# Designing a minibinder against a glutaredoxin family protein

The target was a glutaredoxin family protein from Pseudomonadota.

Target sequence: MSLTSSPTPSGSDALQFLIYSRSYCHLCEDLRGALLAALGETAARVEMVDVDADAALVAQYDELVPVLMGCDREGRWVQLCHYHLDEAALRKFLASR

Starting binder sequence: QNFSEEDFKEIVRELRKRGLPKKFVRMVKFEMRYMQRVGLSRETVRRIFETFFDSEELREAKDDREMLQLLSRLIDEGIEEQRRRLAQ

The predicted pose of the binder on its target:
């Protein structure tokens, strides 16, 4: 049996975001805060994932951290921006859901 | 005066000269990009790193985590100090 992909997001249509991040990272917390502020009252799940706990994530994202990922309608994680919140990219993503 | 790319390179060189771990240096580079984004002056950044390099806490740090905790605190203090100066 081959390994399966990451677990399917929870069973609601709620917005789901993931931020690839690190410990003691001001820029990471800044991105998280900007995202939450931009979402306001919109219900969403935001998960912080420490890239340093996973060698594959380090290999892929080390130079890009922090990275904001959103889960699209098909359940695929897509990169929205990195370093700083791109509000236009977020609006486009939200409009496409 | 703004913190420039040349200032960035000088700080990275000093970190390497002191033999700090490559992972720590990489993390400091990310923090310096944050400092640039929030608009810290060259003088403020210089003080942060001078305090960091001269500190007893750095000499006593057991690992990268303690060094990052120290640097993070000094950055926060530097931001607040600069904000107070500009608000006068």
């Amino acid at each position: 049996m081959s390994l399966t992909s990451s677990p399917t997001p929870s069973g609601s249509d709620a917005l789901q975001f993931l931020i690839y991040s690190r410990s003691y990272c001001h820029l990471c917390e800044d991105l998280r805060g900007a995202l939450l502020a931009a979402l306001g009252e919109t219900a969403a799940r935001v998960e912080m994932v420490d890239v340093d706990a996973d060698a594959a994530l380090v290999a892929q994202y080390d130079e890009l951290v922090p990275v904001l990922m959103g889960c699209d309608r098909e359940g695929r994680w897509v990169q929205l921006c990195h370093y700083h919140l791109d509000e236009a990219a977020l609006r486009k993503f939200l409009a496409s859901r | 005066q703004n913190f420039s790319e040349e200032d960035f390179k000088e700080i990275v060189r000093e970190l390497r000269k002191r033999g700090l771990p490559k992972k720590f240096v990489r993390m400091v580079k990310f923090e310096m990009r944050y400092m640039q984004r929030v608009g810290l002056s060259r003088e403020t950044v210089r003080r942060i790193f001078e305090t960091f390099f001269d500190s007893e806490e750095l000499r006593e740090a057991k690992d990268d985590r303690e060094m990052l905790q120290l640097l993070s605190r000094l950055i926060d203090e530097g931001i607040e100090e600069q904000r107070r100066r500009l608000a006068q």

All structures and effects of sequence changes described here were computed predictions, not measurements.

## 1. R26->Y and Y34->N

The first candidate, R26->Y with Y34->N, was predicted to come out behind the starting design. Both positions lay on binder helix 2, where R26 had formed a salt bridge with target D62 and Y34 had rested against target H26 and L27. The candidate could not be placed reliably on the target. It gave up both a charge pair and an aromatic ring, and either loss could have mattered.

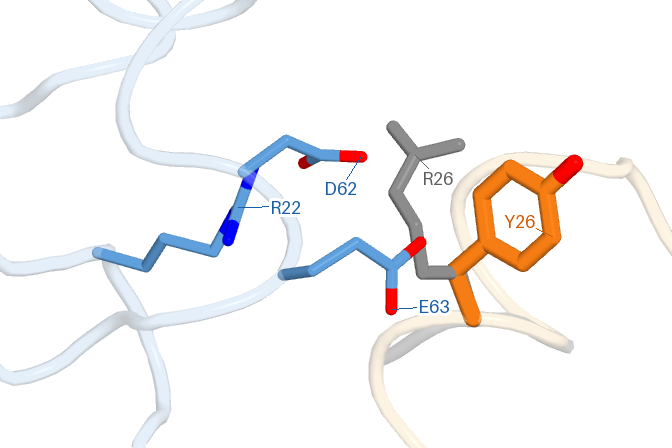
R26->Y overlaid on the earlier pose near target R22, D62 and E63, with the old side chain gray, the new one orange and target residues blue. Only one of the repeated predictions is pictured each time, with dashes for its possible hydrogen bonds; only those that persist from model to model count as bonds in the text.

## 2. R37->F and S72->Y

Relative to the running best, R37->F with S72->Y seemed to favor the modelled complex strongly, and both were carried forward. On binder helix 2, F37 gave up arginine's salt bridge to target D30 and hydrogen bond to H84, but still lay against H84. On helix 5, S72 had only hydrogen-bonded to target H26, whereas Y72 covered target Y24, H26 and E29 and hydrogen-bonded to E29. Burying more surface may have outweighed the lost polar bonds.

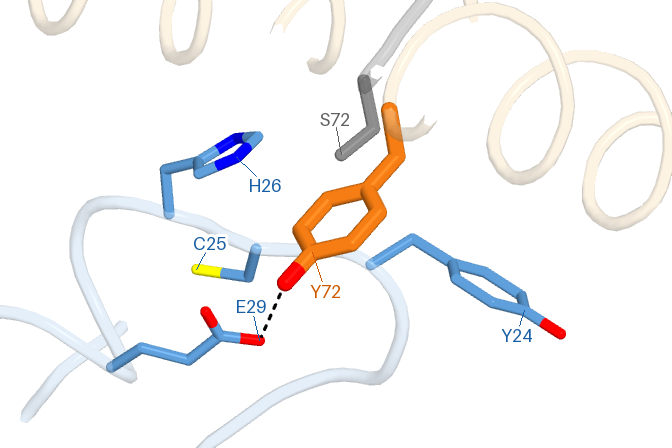
S72->Y beside target Y24, C25, H26 and E29.

## 3. Y72->K and D76->E

The predicted affinity of the Y72->K, D76->E candidate sank far below the running best. No dependable pose emerged. Lysine removed the binder ring covering target Y24 and H26, while glutamate lengthened a side chain that had hydrogen-bonded to H26. Either could have upset the fit around that histidine.

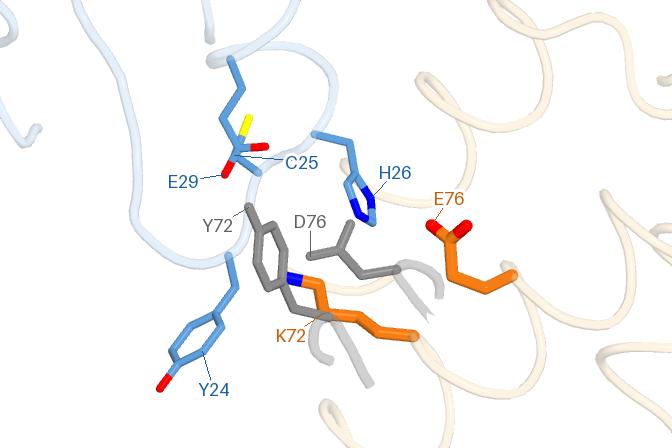
Y72->K and D76->E with target Y24, C25, H26 and E29.

## 4. F30->N and Q69->R

The F30->N, Q69->R form was predicted to grip the target more tightly and became the running best. Binder F30 had leaned on target E63 and Y83, whereas N30 hydrogen-bonded to the backbone of target V65. Binder R69 stayed against target Y24 without glutamine's hydrogen bond, and binder R26 gained packing against target D62. A small amide may have suited the exposed backbone better than a ring, although its effect was not isolated.

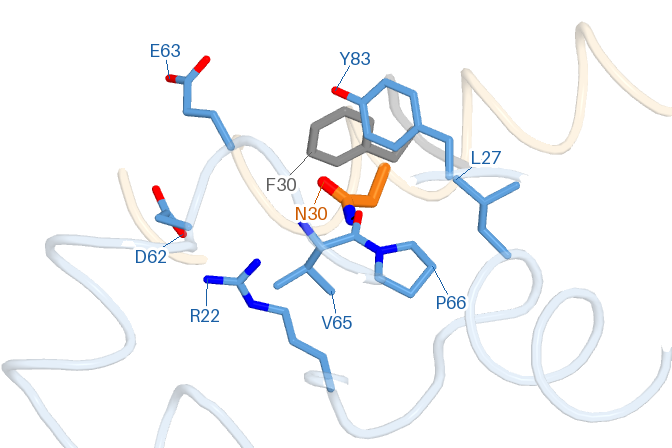
F30->N among target R22, L27, D62, E63, V65, P66 and Y83.

## 5. F37->Y and R69->K

With F37->Y and R69->K applied, predicted binding was roughly maintained, and neither was kept. Binder Y37 still met target H84, and K69 still met target Y24. Binder R26 and E31 lost some packing, but these conservative changes apparently preserved what mattered.

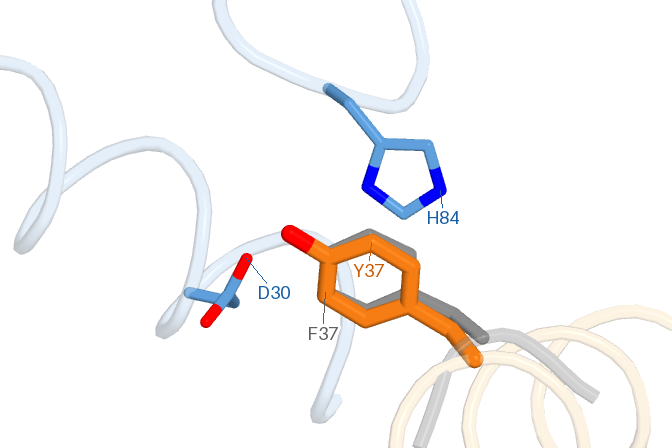
F37->Y near target D30 and H84.

## 6. Y34->A and R69->K

Y34->A with R69->K was expected to lower affinity sharply. The candidate had no convincing placement on the target. Since K69 had been tolerated in candidate 5, the likelier cause was alanine, which was too short to replace binder Y34 against target H26, L27 and D30.

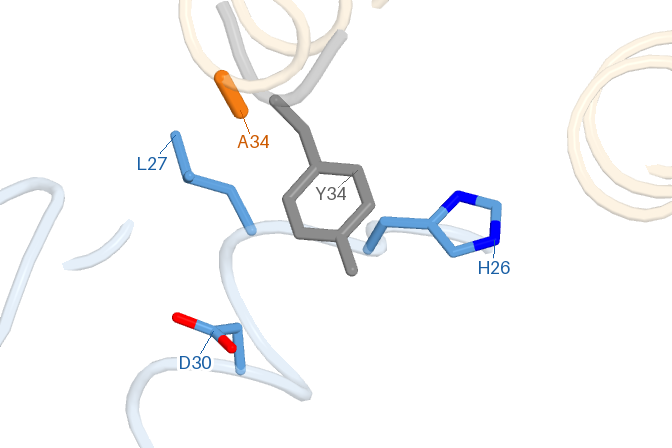
Y34->A overlaid on the earlier pose, with target H26, L27 and D30.

## 7. R26->E and F37->G

R26->E with F37->G came out about level in the prediction, so the running best stood. Binder E26 lost the salt bridge to target D62 and sat near the like-charged E63, while G37 no longer held target H84. Binder R65 gained a hydrogen bond to target S23. The contacts did not readily explain such tolerance, but neither old side chain appeared essential.

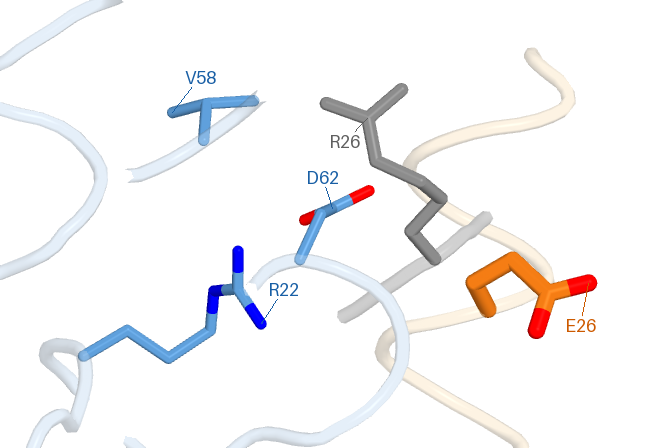
R26->E near target R22, V58 and D62.

## 8. M27->L and Y72->W

M27->L with Y72->W seemed to leave modelled complex formation largely unaffected, and neither was adopted. Binder L27 touched target R22, as methionine had. W72 covered target Y24, C25 and H26 but lost E29, and binder N30 lost its bond to the target backbone. The larger ring seemed to fit without bringing a net benefit.

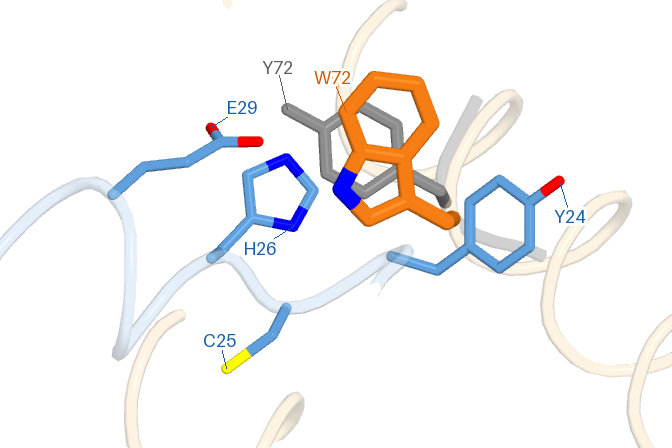
Y72->W beside target Y24, C25, H26 and E29.

## 9. R33->Q and Y34->D

The R33->Q, Y34->D candidate's computed affinity fell far below the running best. Its pose was too uncertain to interpret. Binder R33 had lain against target Y83, and aspartate at 34 would have put a negative charge by the target's hydrophobic L27 and acidic D30. A third setback involving a small residue at 34 pointed to that position, though Q33 may have contributed.

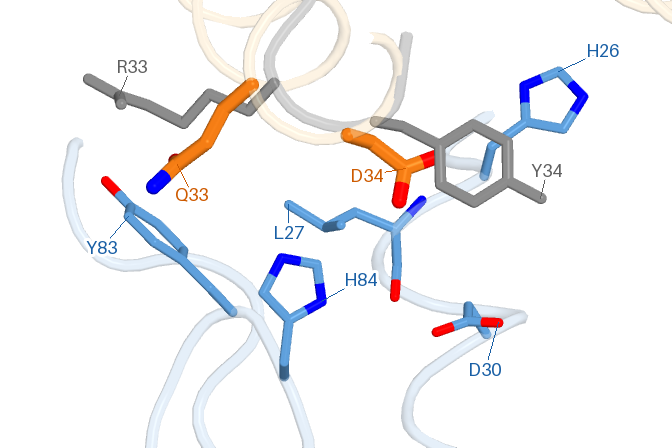
Y34->D and R33->Q overlaid on the earlier pose, with target H26, L27, D30, Y83 and H84.

## 10. Q36->L and R65->K

The Q36->L, R65->K form was predicted to hold the target much more tightly, and both changes were kept. On binder helix 5, K65 settled against target Y24, which arginine had only grazed. Position 36 had no lasting target contact before or after, though leucine may have stabilized helix 2. Elsewhere, binder R26 gained a salt bridge to target D52 and contact with V58, and binder M27 reached target S23. Binder Y34 left target D30, and Y72 left target E29. The gain may have reflected this wider adjustment.

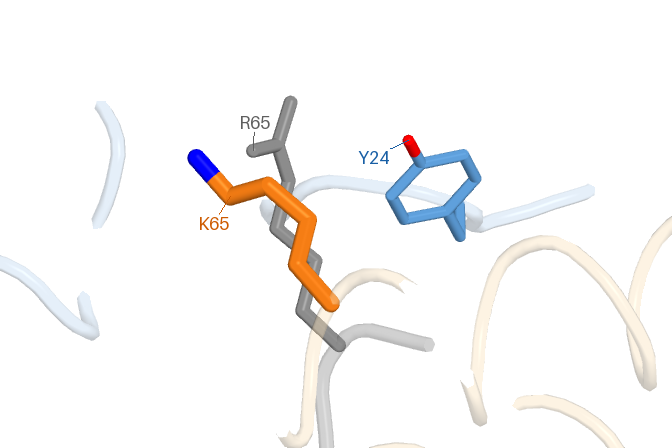
R65->K beside target Y24.

## 11. R47->E and L68->G

With R47->E and L68->G applied, modelled binding was enhanced, giving a new running best. Position 47, on binder helix 3, made no sustained target contact, and G68 kept little of leucine's contact with target Y24. However, binder R33 and F37 now reached target L27, and F37 also met Y83. Binder R26 lost its salt bridge to target D62, and M27 left target S23. Removing bulk may have let the binder reseat, but the charge reversal could also have helped.

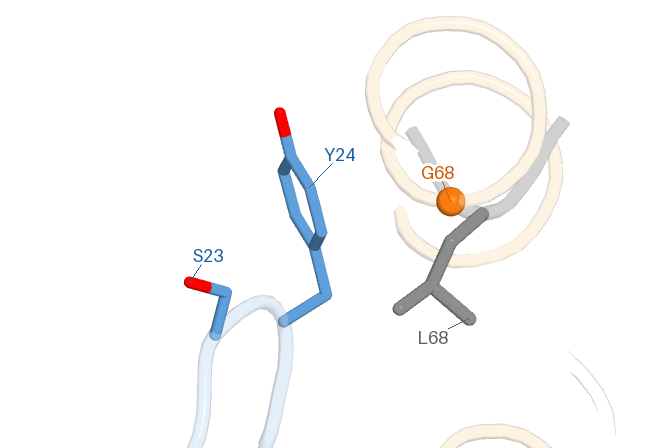
L68->G near target S23 and Y24.

## 12. K65->I and Y72->F

K65->I with Y72->F was expected to leave affinity about intact, and the pair was set aside. Binder I65 made a backbone hydrogen bond to target Y24 in place of lysine's packing. F72 covered target Y24, C25 and H26 just as tyrosine had, suggesting that the hydroxyl was dispensable.

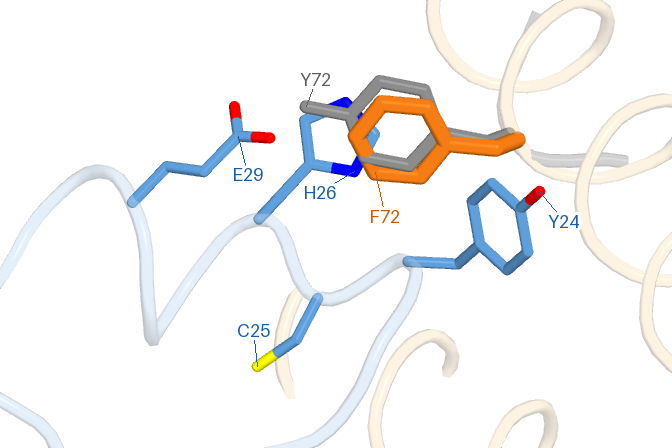
Y72->F beside target Y24, C25, H26 and E29.

## 13. Y34->L and I75->V

Y34->L with I75->V was predicted to finish level with the running best, which stayed in place. Binder L34 retained target H26 and L27, V75 retained H26, and binder K29 gained a salt bridge to target D62. Set against asparagine, alanine and aspartate, leucine suggested that position 34 needed hydrophobic bulk but not necessarily a ring.

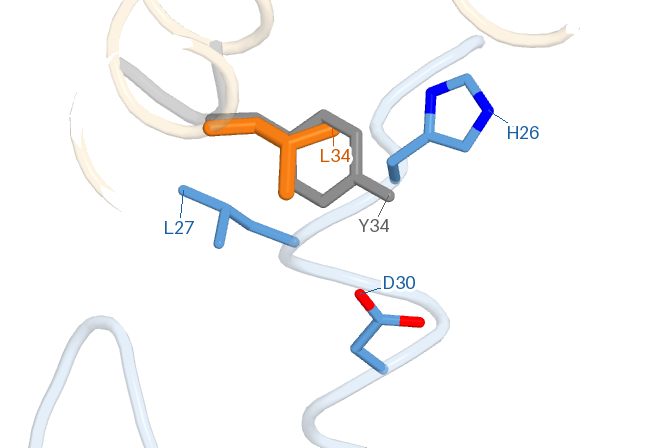
Y34->L near target H26, L27 and D30.

## 14. M32->L and Y72->S

M32->L with Y72->S appeared to make little difference to the modelled complex, and neither was retained. Binder position 32 had no stable target contact with either residue. S72 touched target Y24 but lost C25 and H26, and binder K65 left Y24. The contacts did not explain why this cost so little. By this stage, the ring at 72 was apparently optional.

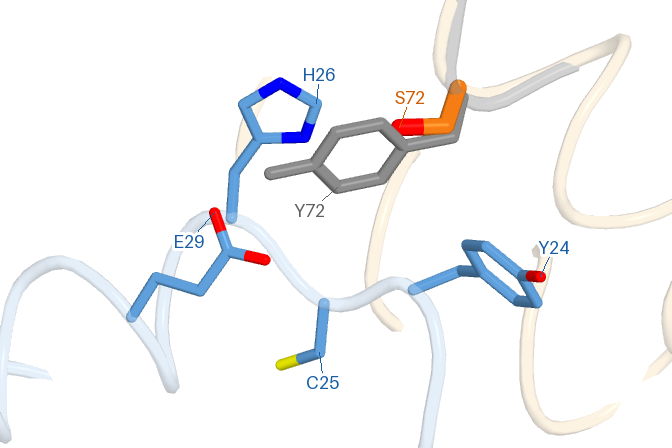
Y72->S beside target Y24, C25, H26 and E29.

## 15. M27->L and R33->D

The M27->L, R33->D candidate's predicted affinity dropped far below the running best. Binder L27 added target R22 and C25 to methionine's contact with Y24. D33 kept target L27 and hydrogen-bonded to H84, but lost Y83. Binder R26 shifted from target D52 and V58 to D62 and E63. Because leucine at 27 had been tolerated in candidate 8, the short, acidic D33 was the likelier culprit.

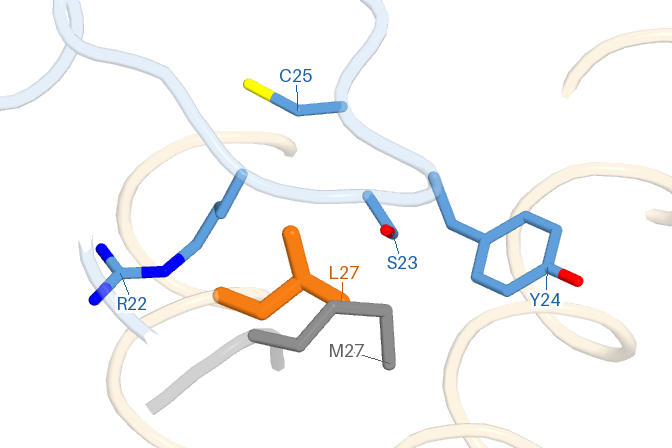
M27->L among target R22, S23, Y24 and C25.

## 16. E31->W and I75->F

The E31->W, I75->F form was computed to grip the target much less tightly and was dropped. Binder E31 had lain against target C25 and H26, hydrogen-bonding to both the backbone and side chain of H26. W31 instead contacted target Y24 and bonded to its backbone. F75 still touched target H26, but binder R33 and F37 lost target L27, and F37 also lost Y83. Losing the glutamate's bonds was a plausible cause, as was crowding by two large rings.

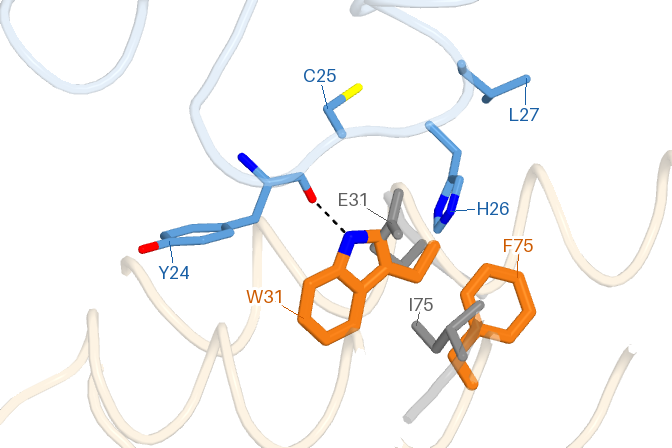
E31->W and I75->F with target Y24, C25, H26 and L27.

## The final design

The best design overall was candidate 11, carrying F30->N, Q36->L, R37->F, R47->E, R65->K, L68->G, Q69->R and S72->Y. It was predicted to bind far better than the start, with a confidently modelled interface.

Final binder sequence: QNFSEEDFKEIVRELRKRGLPKKFVRMVKNEMRYMLFVGLSRETVREIFETFFDSEELREAKDDKEMGRLLYRLIDEGIEEQRRRLAQ

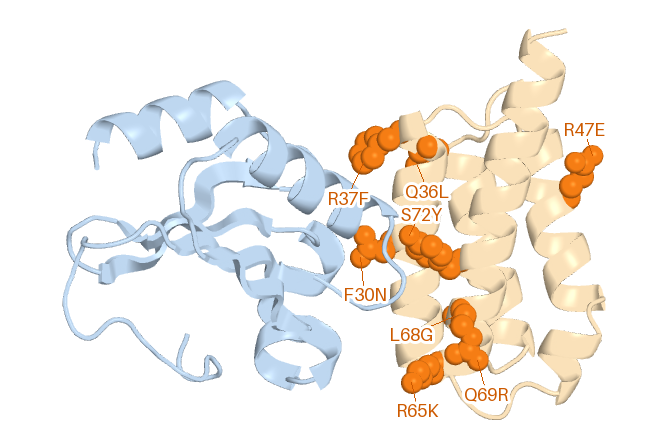
The whole final complex, with the target pale blue, the binder pale orange and side chains that differ from the start as orange spheres.

## What this target wants from a binder

The predictions favored binder helices 2 and 5 enclosing the target's Y24 to L27 stretch. Target H26 was central, hydrogen-bonded by binder E31 and D76 and flanked by Y34, Y72 and I75. The favored designs kept both acids, a large hydrophobic residue at 34 (tyrosine or leucine) and a branched aliphatic one at 75 (isoleucine or valine).

Around that core, they favored arginine at binder 33 against target L27 and Y83, and asparagine at 30 to meet the backbone of target V65. Binder K65 and R69 lay along target Y24, while R26 and K29 paired with target D52 and E63. Aromatic residues at 37 and 72 arrived with a large predicted gain, yet positions 26, 37, 65, 69 and 72 all tolerated alternatives.

The predictions argued most consistently against small or polar residues at binder 34. They also disfavored shortening R33, placing large rings at 31 and 75, and combining lysine at 72 with glutamate at 76. Since every candidate carried two changes, these preferences for individual positions remained inferences.